The target is a FadR/GntR family transcriptional regulator from Burkholderiales.

Target sequence: MAFPRLHTPPTLTDTVAKQLLAEIDAGRVLPGEKLPTETRLAEQFGVSRTVIREAVSRLRQDGIVEARQGSGVFVTGQGGERALRIDAAELS

Starting antibody Fv, with each chain numbered sequentially: VH: DVKLQESGGGSVKLGGSLKLSCVVSGFTISSSHMSWVRQTPEKRLELVAVIESGDGKTYYPDNVKGRFTISRDNAENTLYLQMSSLKSEDTALYYCARLGFIQPVFDYWGQGTSVTVSS VL: DIQLTQSPASLAVSLGQRATISCRASQSLEYDGEYDLHWYQHKPGQPPKLLIKYADQLRSGVPARFSGSGSGTDFTLNIHPVEEEDTATYYCQHGYDYPVTFGGGTKLEIK

All the structures here are predictions, and each verdict on binding is computed from them rather than measured.

## Round 1: heavy-chain 32 and 108

The first edits put glutamate in place of heavy-chain Ser32, which has no steady target contact, and leucine in place of heavy-chain Tyr108, which grazes the target's Ala26. The pair is predicted to be helpful and becomes the running best.

Glu32 forms a salt bridge with the target's Arg28, though it also sits near the target's like-charged Glu23. Leu108 makes no lasting contact. The bridge is a plausible source of the gain, but neither edit is tested alone.

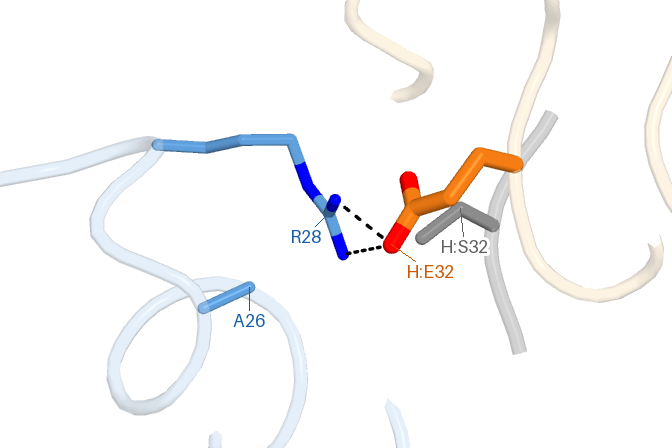
Glutamate in place of heavy-chain Ser32 near the target's Ala26 and Arg28, with the old side chain gray, the new one orange and target residues blue. These views use one predicted model apiece and draw its polar contacts as dashes; only those that persist from model to model count as bonds in the text.

## Round 2: heavy-chain 101 and light-chain 32

Histidine goes in place of heavy-chain Phe101, which packs against the target's Gln44 and Phe45. Tryptophan goes in place of light-chain Asp32, which hydrogen-bonds to the target's Thr37 and Thr39. Together they are predicted to be very harmful.

The variant has no reliable placement on the target. Histidine is more polar than phenylalanine, and bulky tryptophan cannot accept hydrogen bonds as aspartate does, so either could be responsible.

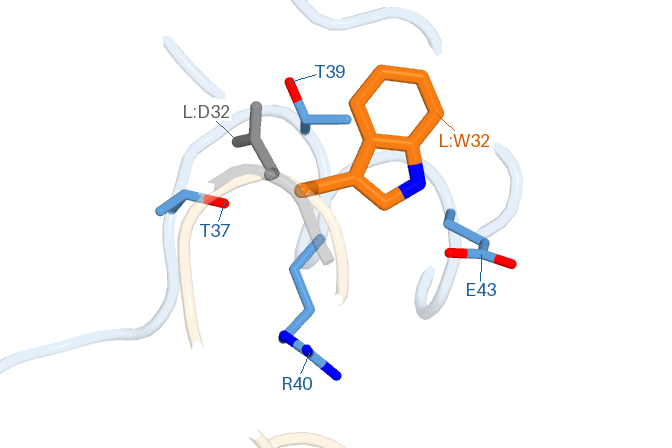
Tryptophan in place of light-chain Asp32, laid onto the earlier pose beside the target's Thr37, Thr39, Arg40 and Glu43.

## Round 3: heavy-chain 103 and light-chain 98

Heavy-chain Gln103 hydrogen-bonds to the backbone of the target's Lys34 and rests on its Pro36, while light-chain Tyr98 has no consistent contact. With alanine in place of Gln103 and aspartate in place of Tyr98, the predicted effect is severely harmful.

The binding pose becomes uncertain. Alanine's methyl group cannot make glutamine's hydrogen bond, which may explain the loss, although Asp98 could also disturb its own loop.

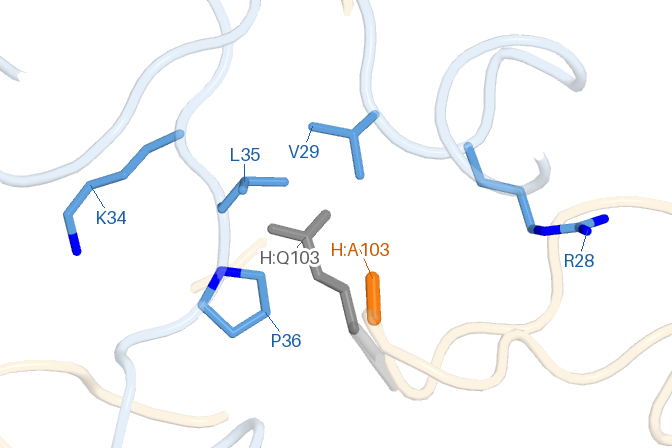
Alanine in place of heavy-chain Gln103, with the target's Arg28, Val29, Lys34, Leu35 and Pro36.

## Round 4: light-chain 99

A single edit puts threonine in place of light-chain Pro99, a CDR-L3 residue with no steady hold on the target. It is predicted to be helpful and joins the running best.

Thr99 has no steady hold either, so contacts do not explain the gain. Removing proline's backbone constraint may let the loop settle differently.

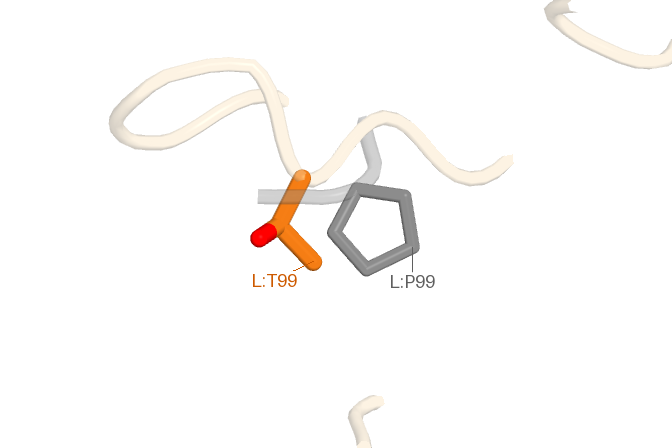
Threonine in place of light-chain Pro99, with no target residue close enough to draw.

## Round 5: heavy-chain 101 and light-chain 60

This round tries aspartate in place of heavy-chain Phe101, the ring lying against the target's Gln44 and Phe45, and leucine in place of light-chain Ser60. That serine nestles against the target's Leu30 and Glu33 and hydrogen-bonds to the backbone of its Pro31. The combination is predicted to be highly harmful.

No dependable pose emerges. Aspartate brings charge to an aromatic contact, while leucine lacks serine's hydroxyl and may crowd the target's loop.

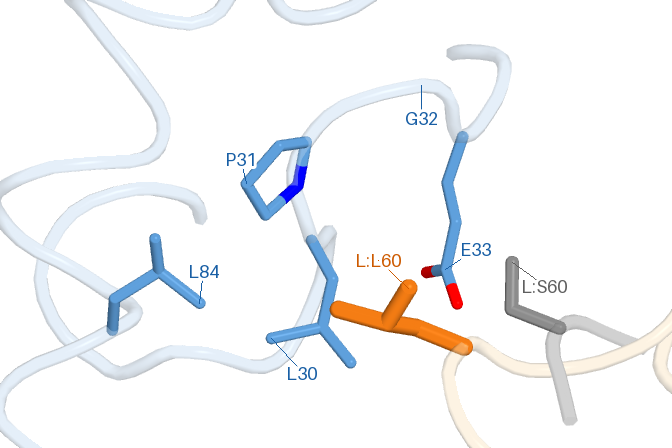
Leucine in place of light-chain Ser60, with the target's Leu30, Pro31, Gly32, Glu33 and Leu84.

## Round 6: heavy-chain 101

The only edit is glutamine in place of heavy-chain Phe101, whose partners are the target's Gln44 and Phe45. It is predicted to be harmful, and the running best stands.

Gln101 lies against the target's Arg28 instead. In this version of the antibody, that contact apparently does not repay the lost aromatic packing.

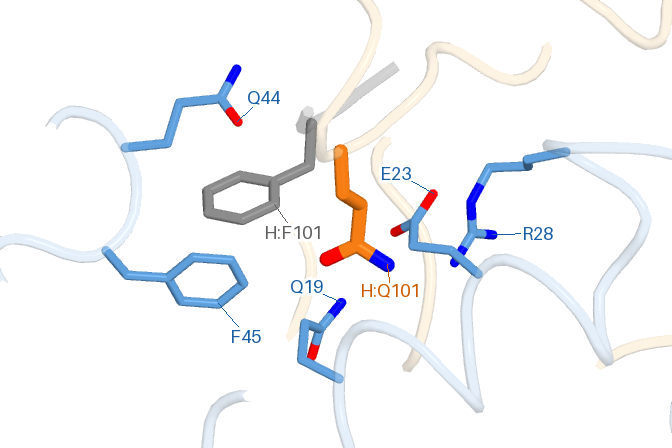
Glutamine in place of heavy-chain Phe101, with the target's Gln19, Glu23, Arg28, Gln44 and Phe45.

## Round 7: heavy-chain 103 and light-chain 36

Methionine in place of heavy-chain Gln103, which bonds to the target's Lys34 backbone, comes with threonine in place of light-chain Asp36, which forms a salt bridge with the target's Arg40. These edits are predicted to be harmful.

Met103 packs against the target's Val29 and Pro36 but makes no hydrogen bond, and Thr36 only brushes Arg40. Extra nonpolar contact seems a poor exchange for the lost polar interactions.

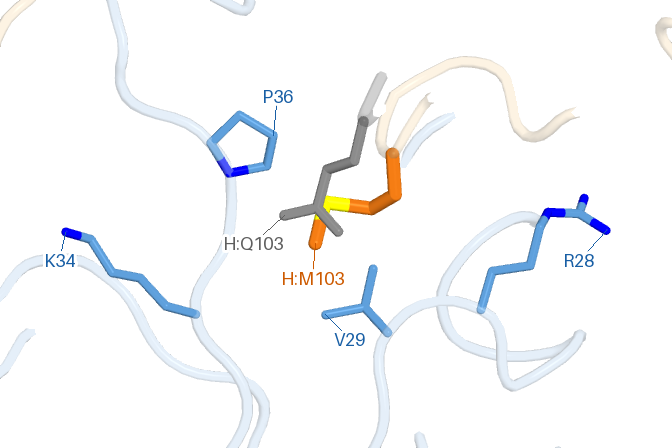
Methionine in place of heavy-chain Gln103, with the target's Arg28, Val29, Lys34 and Pro36.

## Round 8: heavy-chain 31 and light-chain 95

Neither heavy-chain Ser31 nor light-chain Gly95 touches the target consistently. Asparagine in place of the serine, with isoleucine in place of the glycine, is predicted to be helpful, and both carry forward.

Asn31 just reaches the target's Arg28, and Ile95 makes no steady contact. The contacts explain little, though replacing flexible glycine might stiffen CDR-L3.

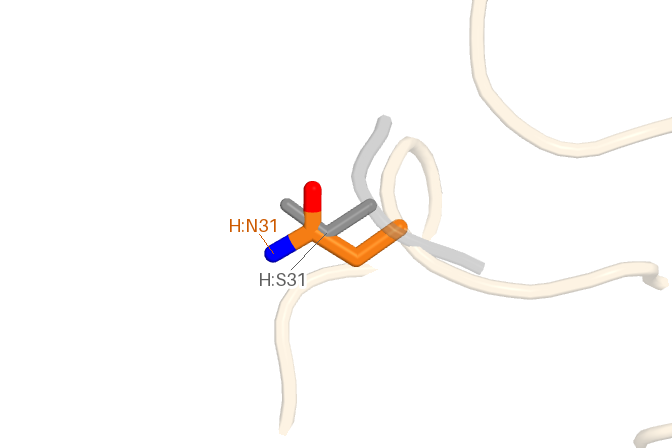
Asparagine in place of heavy-chain Ser31, with no target residue near enough to show.

## Round 9: heavy-chain 98 and light-chain 32

Heavy-chain Arg98 hydrogen-bonds to the backbone of the target's Ala26 and lies against its like-charged Arg28. Light-chain Asp32 bonds to the target's Thr37 and Thr39. Phenylalanine in place of Arg98 and threonine in place of Asp32 are together predicted to be harmful.

Phe98 still packs against Arg28 but loses the backbone bond. Thr32 touches Thr39 and now bonds to the target's Arg40, while light-chain Glu34 loses its salt bridge to the target's Lys34. These losses probably outweigh any relief from charge repulsion.

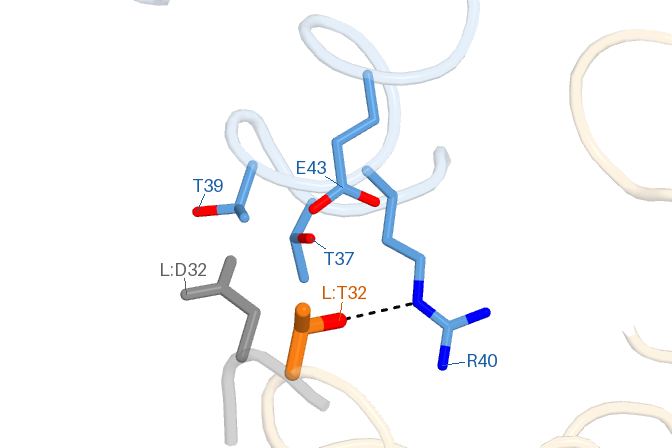
Threonine in place of light-chain Asp32, with the target's Thr37, Thr39, Arg40 and Glu43.

## Round 10: heavy-chain 101 and light-chain 36

Leucine goes in place of heavy-chain Phe101, now resting on the target's Glu23 and Phe45, and serine in place of light-chain Asp36, the partner of the target's Arg40. The prediction is that they are very harmful.

The antibody cannot be placed with confidence. Leucine stays nonpolar but loses the flat ring, and neutral serine cannot form a salt bridge. Either change might unsettle the interface.

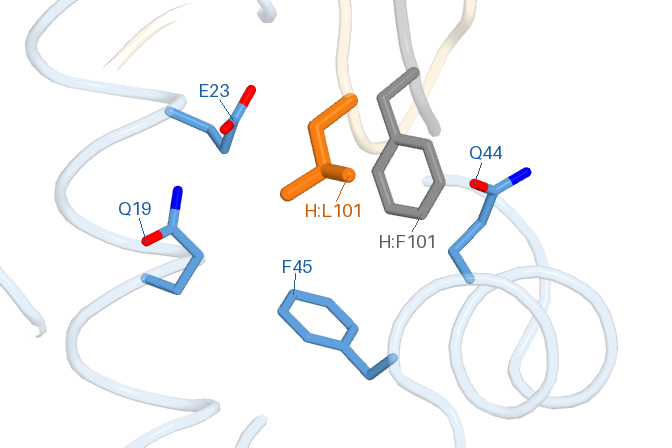
Leucine in place of heavy-chain Phe101, with the target's Gln19, Glu23, Gln44 and Phe45.

## Round 11: heavy-chain 101 and 108

Glutamine in place of heavy-chain Phe101, which contacts the target's Glu23 and Phe45, is now paired with tyrosine in place of heavy-chain Leu108, which has no steady contact. This restores the starting residue at 108. The pair is predicted to be helpful and becomes the running best.

Gln101 again lies against the target's Arg28, while Tyr108 makes no lasting contact. The contacts do not explain the contrast with round 6. Tyr108, or the round 8 edits, may shape the loops in a way that suits glutamine.

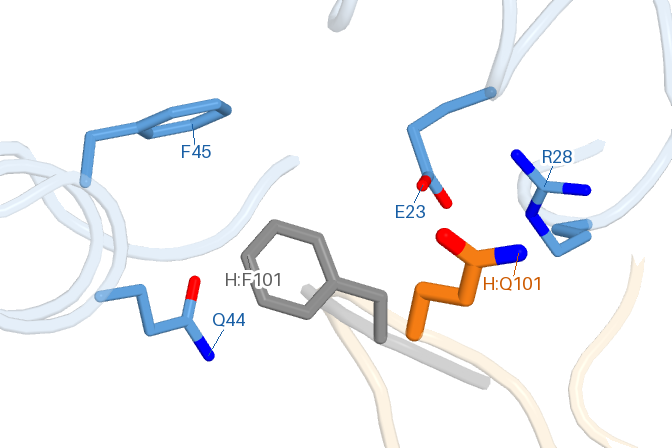
Glutamine in place of heavy-chain Phe101, with the target's Glu23, Arg28, Gln44 and Phe45.

## Round 12: heavy-chain 107

Heavy-chain Asp107 only skims the target's Gly27 and Arg28. Tyrosine in place of this aspartate is predicted to be severely harmful.

Tyr107 packs against Arg28 and bonds to its backbone, and light-chain Arg59 gains backbone bonds to the same target loop, so added contact is no guarantee of improvement. Aspartate's charge may offset the neighboring arginines or support the base of CDR-H3.

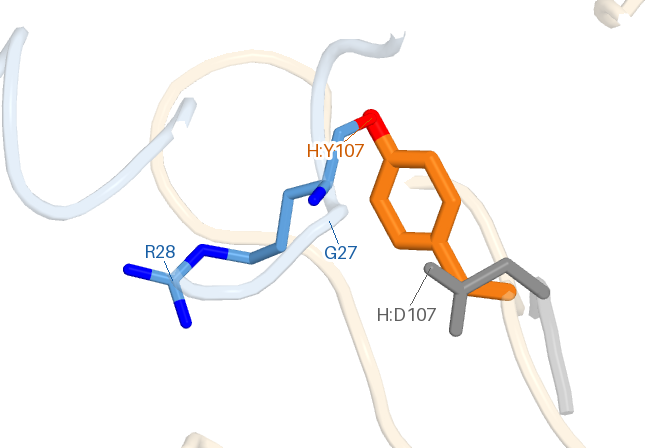
Tyrosine in place of heavy-chain Asp107, with the target's Gly27 and Arg28.

## Round 13: heavy-chain 102 and light-chain 36

Heavy-chain Ile102 sits among the target's Glu23, Val29, Pro36, Leu41 and Phe45, and light-chain Asp36 pairs with the target's Arg40. Valine in place of Ile102, with histidine in place of Asp36, is predicted to be highly harmful.

No trustworthy pose remains. The shorter valine may underfill a largely hydrophobic pocket, and histidine offers Arg40 no negative charge.

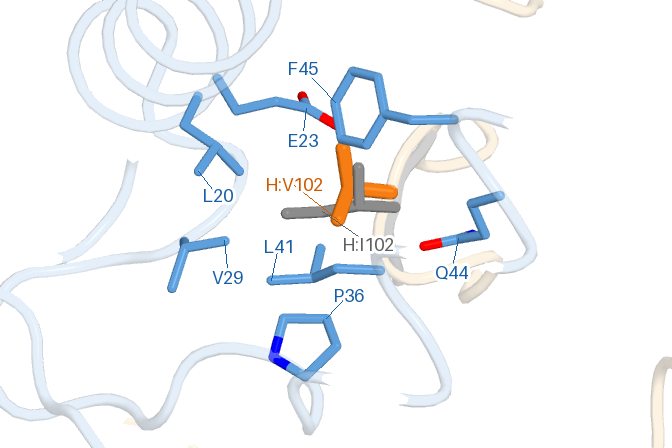
Valine in place of heavy-chain Ile102, with the target's Leu20, Glu23, Val29, Pro36, Leu41, Gln44 and Phe45.

## Round 14: heavy-chain 101 and 103

Phenylalanine returns in place of heavy-chain Gln101, which leans on the target's Arg28. Alanine goes in place of heavy-chain Gln103, which holds the target's Lys34 backbone and Pro36. The result is predicted to be very harmful.

Phe101 regains the target's Glu23, Gln44 and Phe45, but Ala103 has no steady contact. Since phenylalanine served in earlier running bests, losing Gln103 is the likelier cause, though it is not isolated.

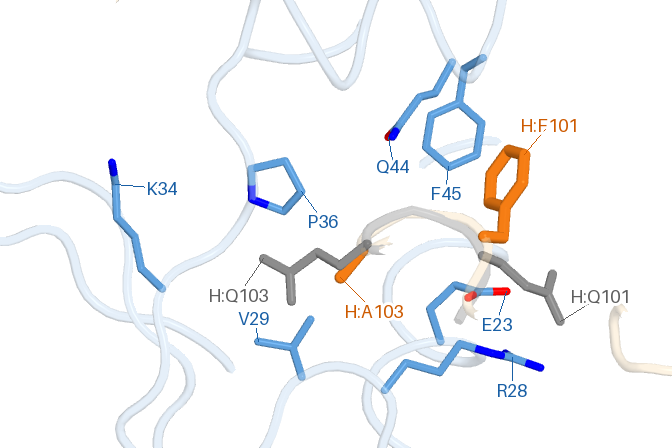
Phenylalanine in place of heavy-chain Gln101 and alanine in place of heavy-chain Gln103, with the target's Glu23, Arg28, Val29, Lys34, Pro36, Gln44 and Phe45.

## Round 15: light-chain 31 and 34

Light-chain Tyr31 packs against the target's Arg40 and hydrogen-bonds to its Glu43. Light-chain Glu34 forms salt bridges with the target's Lys34 and Arg40. Phenylalanine in place of Tyr31 and methionine in place of Glu34 are predicted to be strongly harmful.

Both new residues pack around Arg40, but the hydrogen bond and salt bridges vanish, and light-chain Ser60 loses its bond to the target's Pro31. This charged surface appears to need polar partners.

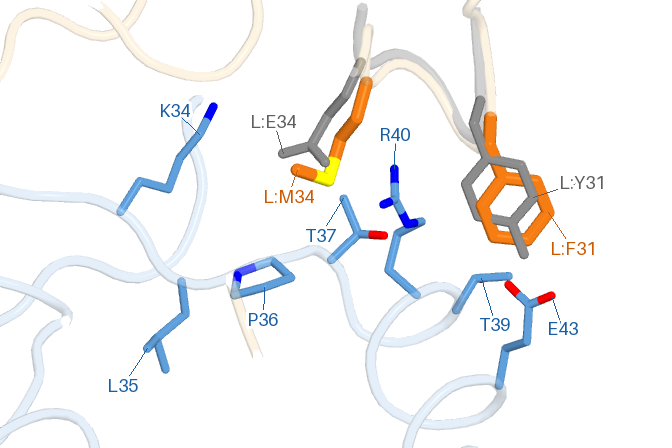
Phenylalanine in place of light-chain Tyr31 and methionine in place of light-chain Glu34, with the target's Lys34, Leu35, Pro36, Thr37, Thr39, Arg40 and Glu43.

## What the predictions favor

The best design comes from round 11 and is predicted to bind far better than the start, with a confidently modelled interface. It keeps heavy-chain Asn31, Glu32 and Gln101 and light-chain Ile95 and Thr99.

Final sequence: VH: DVKLQESGGGSVKLGGSLKLSCVVSGFTISNEHMSWVRQTPEKRLELVAVIESGDGKTYYPDNVKGRFTISRDNAENTLYLQMSSLKSEDTALYYCARLGQIQPVFDYWGQGTSVTVSS VL: DIQLTQSPASLAVSLGQRATISCRASQSLEYDGEYDLHWYQHKPGQPPKLLIKYADQLRSGVPARFSGSGSGTDFTLNIHPVEEEDTATYYCQHIYDYTVTFGGGTKLEIK

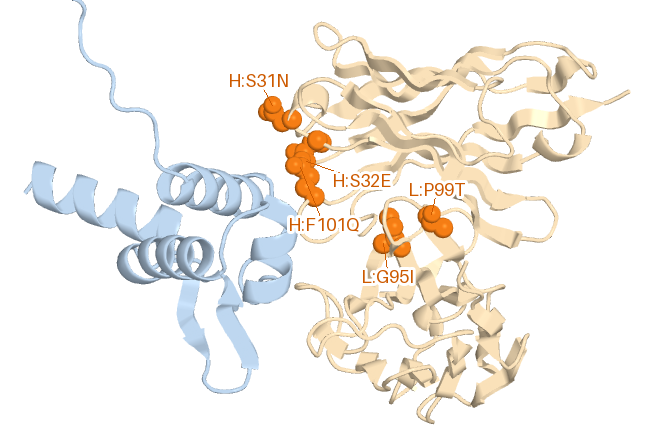
The final complex, with the target pale blue, the antibody pale orange and side chains that differ from the start as orange spheres.

On the heavy chain, the predictions favor a well-fitting hydrophobic side chain, Ile102, against the target's Val29, Pro36, Leu41 and Phe45. They also favor hydrogen-bond donors for the target's backbone, with Gln103 at Lys34 and Arg98 at Ala26. Acidic Glu32 and Asp107 suit the surroundings of the target's Arg28. Position 101 takes phenylalanine or glutamine, depending on the rest of the antibody.

On the light chain, the favored surface is polar. Glu34 and Asp36 meet the target's Lys34 and Arg40, Asp32 bonds to its Thr37 and Thr39, and Tyr31 bonds to its Glu43. Small Ser60 fits the target's loop around Pro31, and Lys53 pairs with its Glu33.

Most of these preferences are inferred from paired edits, but the predictions consistently discourage trading the light chain's salt bridges or the heavy chain's backbone hydrogen bonds for nonpolar packing. They favor keeping that network and exploring nearby loop positions, including those that never touch the target.